Researcher: The surface this nanobody covers, on a DUF3223 domain-containing protein from Pseudomonadota, takes in a short strand, the helix that follows it, and the start of another helix. The target sequence is: MAKKVTVKSGTVYTTLGAAQAYFDALREGTAIEGKLSDPDRSDVLDIYHRYCQLDSWAGEVKDTVDVVAVWDNRQRGRGQYAQTKTFAVVSESGERSIFSIGKALAKIAV

The starting nanobody is: DVQLQESGGGLVQAGGSLRLSCAASGSLSGFDNVGWWRQAPGKEREFVARIDSSGKKFLADSVKGRFTISIDSAENTLALQMNRLKPEDTAVYYCFAVTDAIYWGQGTQVTVSS

Modelled complex:
Amino acid sequence: MAKKVTVKSGTVYTTLGAAQAYFDALREGTAIEGKLSDPDRSDVLDIYHRYCQLDSWAGEVKDTVDVVAVWDNRQRGRGQYAQTKTFAVVSESGERSIFSIGKALAKIAV
Amino acid sequence: DVQLQESGGGLVQAGGSLRLSCAASGSLSGFDNVGWWRQAPGKEREFVARIDSSGKKFLADSVKGRFTISIDSAENTLALQMNRLKPEDTAVYYCFAVTDAIYWGQGTQVTVSS
Repeated sequence: MAKKVTVKSGTVYTTLGAAQAYFDALREGTAIEGKLSDPDRSDVLDIYHRYCQLDSWAGEVKDTVDVVAVWDNRQRGRGQYAQTKTFAVVSESGERSIFSIGKALAKIAV
Repeated sequence: DVQLQESGGGLVQAGGSLRLSCAASGSLSGFDNVGWWRQAPGKEREFVARIDSSGKKFLADSVKGRFTISIDSAENTLALQMNRLKPEDTAVYYCFAVTDAIYWGQGTQVTVSS
């Protein structure tokens, strides 16, 4: 019934909600343009690549090395209401890809 | 709901030690994750250490070799032993636990004087 999420560090979240709660808090606690540190960095990179493979994204950025917090396109409406902070993976060349950690976790949960 | 309460913070000279404790209203062994984050004034929150449900321990690179994380099952407390403290370790330290949601303590101040 309850789907689990296992991340690259080996931590098992016994429900999707538990995983979403942790990574939502991680995202919200990361300053804009702040980088994640390991083990969270490695976990989020792995989640991104697993998500891209399962969703067959044509635009998957390869050779990712960092995760940063950024504003998505809706951030231009500015901070009074639905401010959306999101993660972006960053490649060795500096290419970025924004993705929804919540959707990624839902996709990889088993 | 899980309630978490930190203790053991204080002022210490550089090179010194402190031991933080976190008491939980629920069994710590039942959580997917328990650990510590910290936040210095004007800085982003920073992962410090955590233990997962398998007992595997993770520490930030900045504290490896100096900090130790443990669970005392008899007392149902999470501990952070902080040795060889540096001024850059000055922060509010927060205990957290993950089960059906993430729960946080109110934080305890650690100040390391040079």

How do they fit together?

Modeller: All structures and outcomes here are computed predictions, with no binding measurements behind them. Numbering runs sequentially along each chain, without an antibody scheme. The binder's CDR1 lies against target Tyr13 and Thr14, while CDR2 reaches Ser9, Thr11, Pro39 and Asp43. CDR3 covers the helix at Ala18, Ala21 and Tyr22, and the binder's framework Trp37 meets target Leu26. Each mutant is compared with the parent, meaning the best design so far.

Researcher: What does Asp32Glu do in the binder's CDR1?

Modeller: It is computed to be strongly unfavorable. Glutamate keeps the aspartate's hydrogen bonds to target Thr14, but trades contact with Tyr13 for Ala18. Among other shifts, binder Asn33 and Asp52 lose their hydrogen bonds to the strand, and binder Asp61 nears the like-charged target Asp38. The longer side chain may push the binder out of position.

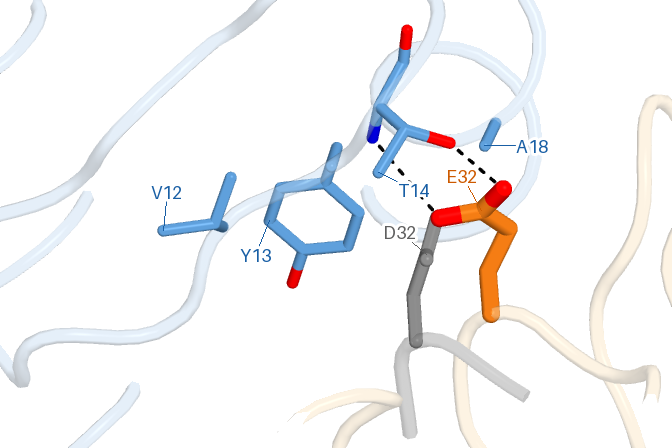
Asp32Glu, with the old side chain in gray, the new one in orange, and target Val12, Tyr13, Thr14 and Ala18 in blue. Throughout, dashed lines are the polar contacts of just the one model drawn; the description keeps to bonds found in a majority of the models.

Researcher: And Val98Glu, in CDR3?

Modeller: This mutant is far less likely to bind, by the model. Valine nestles among target Tyr13, Ala18 and Tyr22, whereas with glutamate the binder cannot be placed reliably. Burying a charge in that largely nonpolar patch would plausibly be costly.

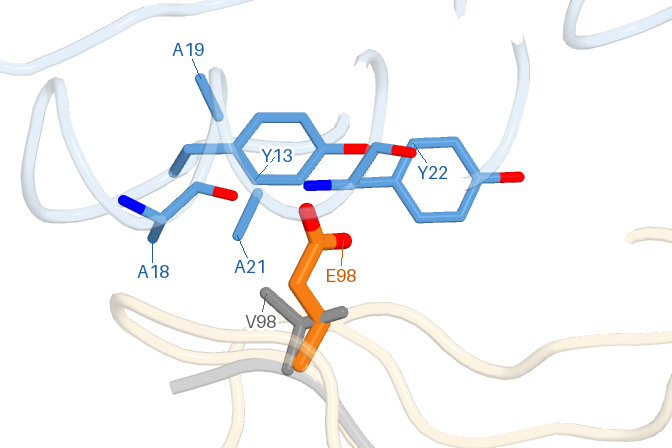
Val98Glu laid onto the parent's pose, with target Tyr13, Ala18, Ala21 and Tyr22.

Researcher: How does Asp32Ser fare?

Modeller: It is predicted to be neutral, so the parent stays. Serine gives up the bonds to target Thr14, but keeps contact with Tyr13 and hydrogen-bonds to the Val12 backbone. Binder Asp52 loses its bond to target Thr11. Taken with the glutamate result, this suggests that a short side chain matters more here than a charge.

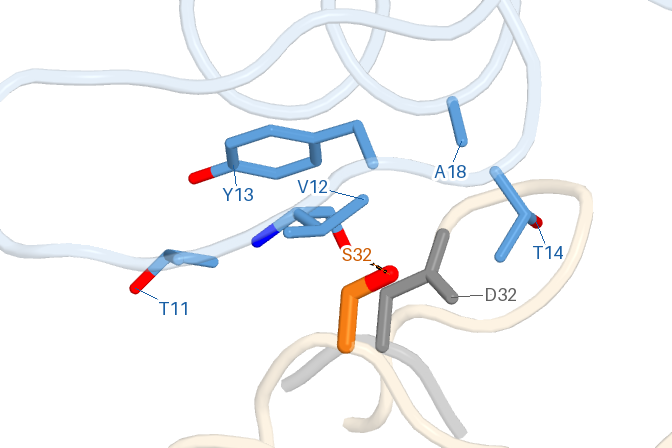
Asp32Ser beside target Val12, Tyr13 and Thr14.

Researcher: What about Phe58Trp, in CDR2?

Modeller: The mutant is predicted to bind more weakly. Both rings rest against target Ser9 and Pro39, so the contacts don't explain the difference. The larger ring finds no new partner.

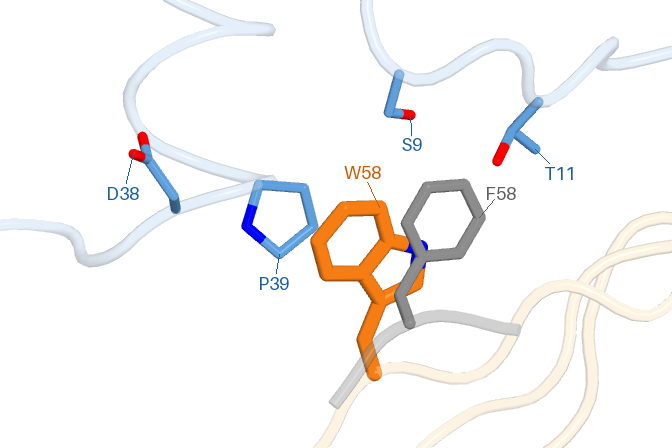
Phe58Trp with target Ser9, Thr11, Asp38 and Pro39.

Researcher: What happens with Ile102Tyr, in CDR3?

Modeller: That edit is predicted to be highly deleterious. Isoleucine sits against target Ala21, and with tyrosine no dependable arrangement of the complex emerges. An alanine lets a partner come close to the helix, which may leave too little room for a long, rigid ring.

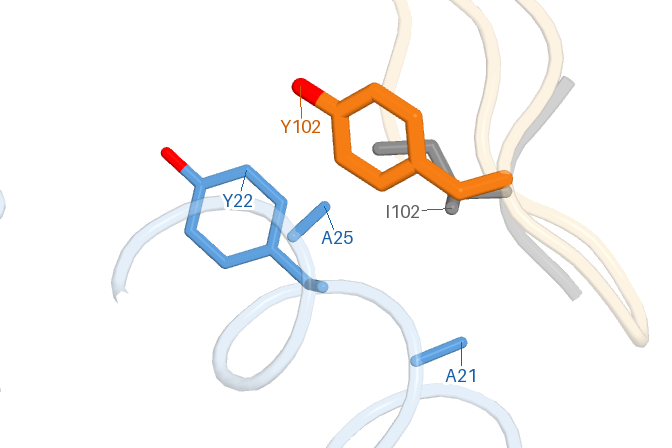
Ile102Tyr next to target Ala21, Tyr22 and Ala25.

Researcher: And Asn33Phe, in CDR1?

Modeller: It is computed to be unfavorable. Asparagine's hydrogen bond to target Tyr13 gives way to ring contacts with Thr11, Tyr13 and Tyr22. Meanwhile, binder Asp52 loses its hold on Thr11, and binder Val98 comes away from Tyr22. The ring seems to make its contacts at its neighbors' expense.

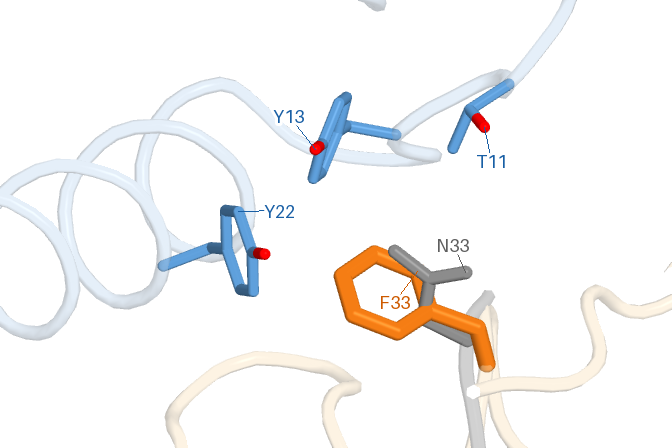
Asn33Phe among target Thr11, Tyr13 and Tyr22.

Researcher: What is the outcome of Ser53Thr, in CDR2?

Modeller: By the model, this mutant is less likely to bind. Serine and threonine both just graze target Val12, and binder Glu44 even gains a hydrogen bond to the backbone of target Ala31. The contacts offer no reason for the decline.

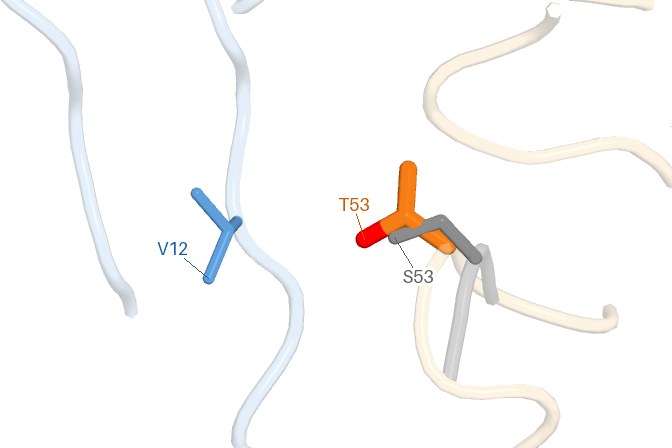
Ser53Thr near target Val12.

Researcher: And its neighbor, with Asp52Gln?

Modeller: Much weaker binding is predicted. Aspartate lies against target Thr11 and hydrogen-bonds to it, while the glutamine mutant has no trustworthy binding position. A longer side chain with a polar tip may fit poorly against the strand, though that is only an inference.

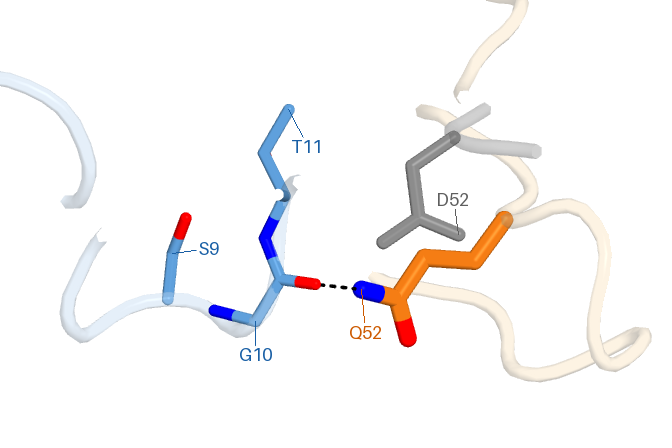
Asp52Gln alongside target Ser9, Gly10 and Thr11.

Researcher: How about Ser53Asn?

Modeller: The edit is computed to make no real difference, and it is not kept. Asparagine turns serine's glancing contact with target Val12 into a hydrogen bond to that residue's backbone. An exposed bond may bring little because it merely replaces one to water.

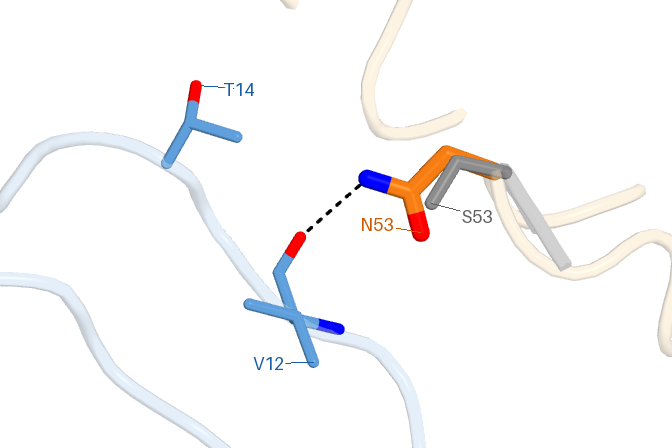
Ser53Asn with target Val12 and Thr14.

Researcher: What does Thr99Asp do in CDR3?

Modeller: It is predicted to be deleterious. Threonine skims target Thr15 and Ala18, and aspartate is similarly peripheral, near Gly17, Ala18 and Ala21. Binder Asp32 and Phe58 pick up contacts, but Asn33 loses its bond to target Tyr13 and Asp52 leaves target Thr11. The new charge has no partner and may shift the binder along the surface.

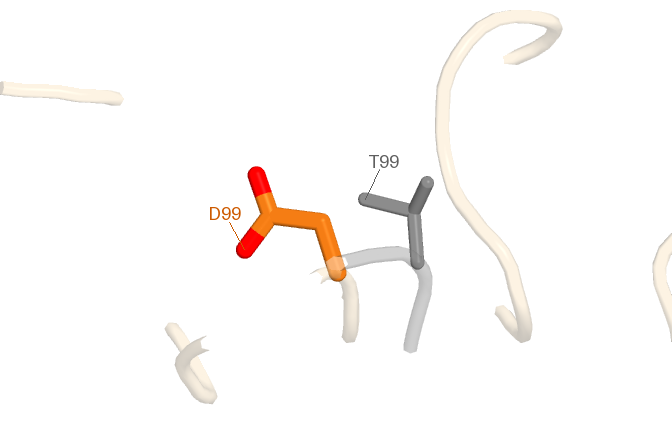
Thr99Asp, with no target residue close enough to be drawn.

Researcher: And Val98Ser?

Modeller: This one is computed to be very unfavorable. Valine's contacts with target Tyr13, Ala18 and Tyr22 vanish, and serine makes no consistent contact of its own. Since both a small polar residue and a larger charged one do badly, the patch probably needs nonpolar filling.

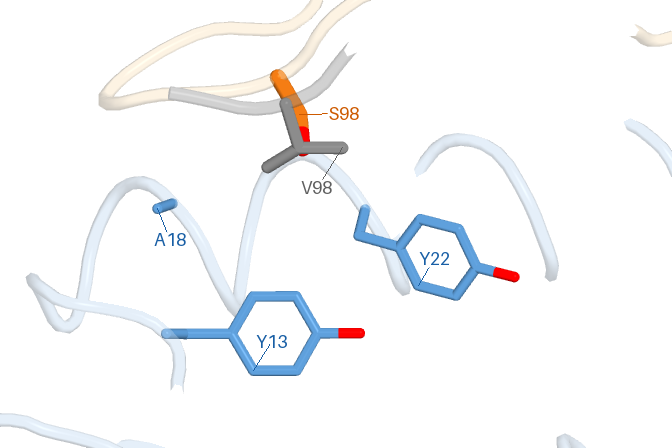
Val98Ser with target Tyr13, Ala18 and Tyr22.

Researcher: What about Ala101Gly, also in CDR3?

Modeller: The mutant is predicted to bind more tightly, and it becomes the parent. Alanine and glycine each only brush target Ala21, so the contacts don't account for the gain. Glycine permits backbone angles that alanine disfavors, which might help the loop settle.

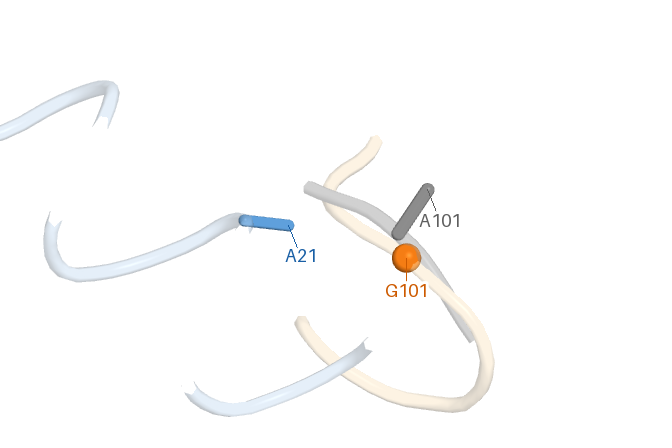
Ala101Gly near target Ala21.

Researcher: With Gly101 in place, what does Arg50Leu do in CDR2?

Modeller: It is predicted to be severely deleterious. The parent's arginine forms salt bridges with target Asp40 and Asp43, and with leucine the binder's placement becomes uncertain. A shorter, uncharged side chain cannot pair with those carboxylates, so the edit probably removes an anchor.

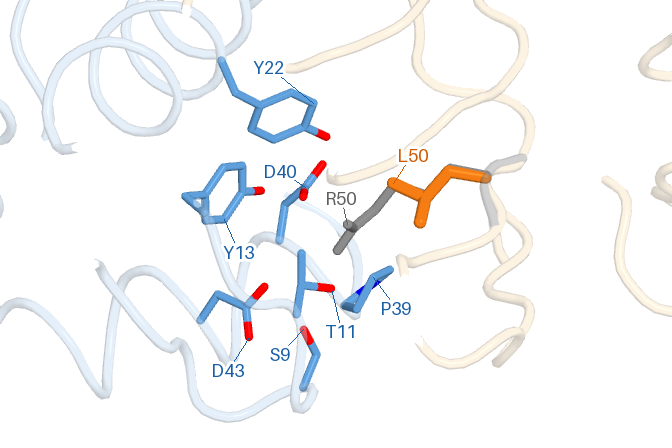
Arg50Leu laid onto the parent's pose, with target Tyr22, Pro39, Asp40 and Asp43.

Researcher: And Asn33Leu?

Modeller: That mutant is more likely to bind, by the model, so Leu33 joins Gly101 in the parent. The hydrogen bond to target Tyr13 is exchanged for nonpolar contact with Tyr22. Binder Arg45 gains a bond to the backbone of target Ala25, while binder Trp37 loses contact with Tyr22 and Asp52 loses its bond to Thr11. Unlike phenylalanine, leucine leaves Val98 against Tyr22, suggesting that it fills the space without crowding.

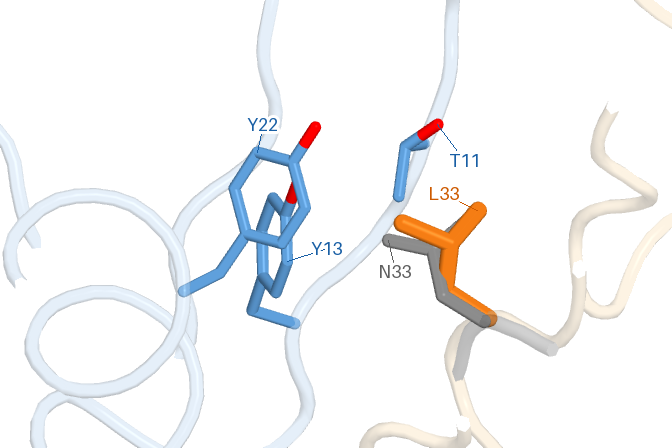
Asn33Leu among target Thr11, Tyr13 and Tyr22.

Researcher: How does Arg50Tyr compare with that parent?

Modeller: It is computed to be unfavorable. Here arginine hydrogen-bonds to target Tyr22, lies along Pro39, and pairs with Asp40 and Asp43. Tyrosine retains only the Pro39 contact. Binder Asp52 regains its bond to target Thr11, but Arg45 loses its bond to target Ala25. As with leucine, the missing positive charge is the likely cost.

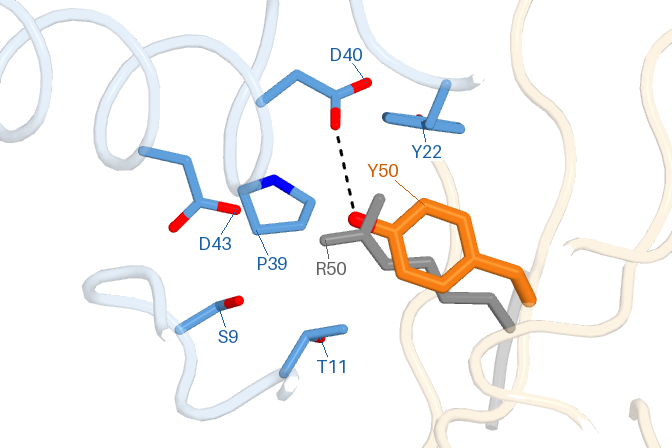
Arg50Tyr with target Tyr22, Pro39, Asp40 and Asp43.

Researcher: What does Asp52Leu do?

Modeller: It is predicted to be beneficial and is carried forward. In this parent, aspartate touches target Thr11 without a hydrogen bond, and leucine covers both Gly10 and Thr11. Binder Asp32 gains contact with target Val12, and Glu44 bonds to the backbone of target Ala31, although Arg50 loses its salt bridge to Asp43. A nonpolar side chain may suit this spot better than an unpaired charge. Glutamine is polar and was tried while the Thr11 bond still existed, which may explain the contrast.

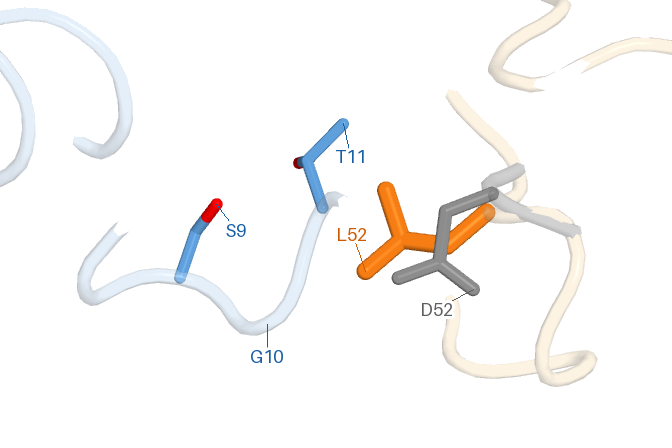
Asp52Leu against target Ser9, Gly10 and Thr11.

Researcher: Which design is best overall?

Modeller: It is the one carrying Asn33Leu/Asp52Leu/Ala101Gly, which is predicted to bind much more tightly than the starting nanobody, with a confidently modelled interface. Its sequence is: DVQLQESGGGLVQAGGSLRLSCAASGSLSGFDLVGWWRQAPGKEREFVARILSSGKKFLADSVKGRFTISIDSAENTLALQMNRLKPEDTAVYYCFAVTDGIYWGQGTQVTVSS

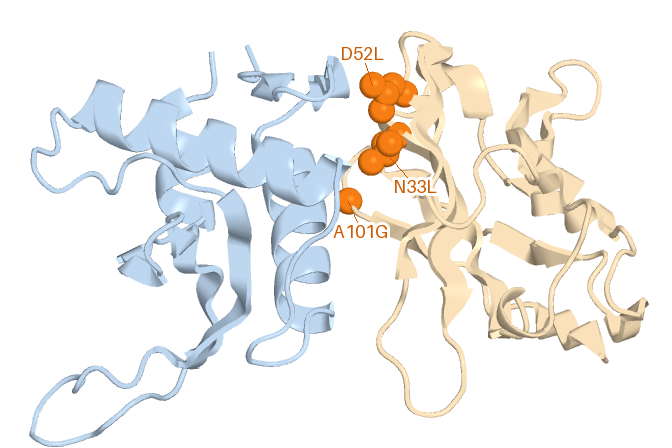
The whole final complex, with the target in pale blue, the binder in pale orange, and the side chains that differ from the start as orange spheres.

Researcher: So what does this target want from a binder?

Modeller: The predictions favor a snug nonpolar center around target Tyr22, formed by binder Leu33, Phe96, Val98 and Ile102. Val98 also reaches target Tyr13 and Ala18, Ile102 covers Ala21 and Ala25, and glycine is preferred over alanine at binder position 101. Beside that center, they favor arginine at binder position 50, paired with target Asp40 and hydrogen-bonded to Tyr22.

Along the target's strand, they favor a short polar residue at binder position 32, leucine at 52 over Gly10 and Thr11, and phenylalanine at 58 against Ser9 and Pro39. Binder Lys56 and framework residues Trp37, Glu44, Arg45 and Phe47 complete the modelled interface, though they were not varied, and neither was Phe96.

On the binder, the predictions argue against polar or charged residues at 98, removing the charge at 50, and larger aromatic replacements at 33, 58 or 102. They also disfavor glutamate at 32, glutamine at 52, threonine at 53 and aspartate at 99.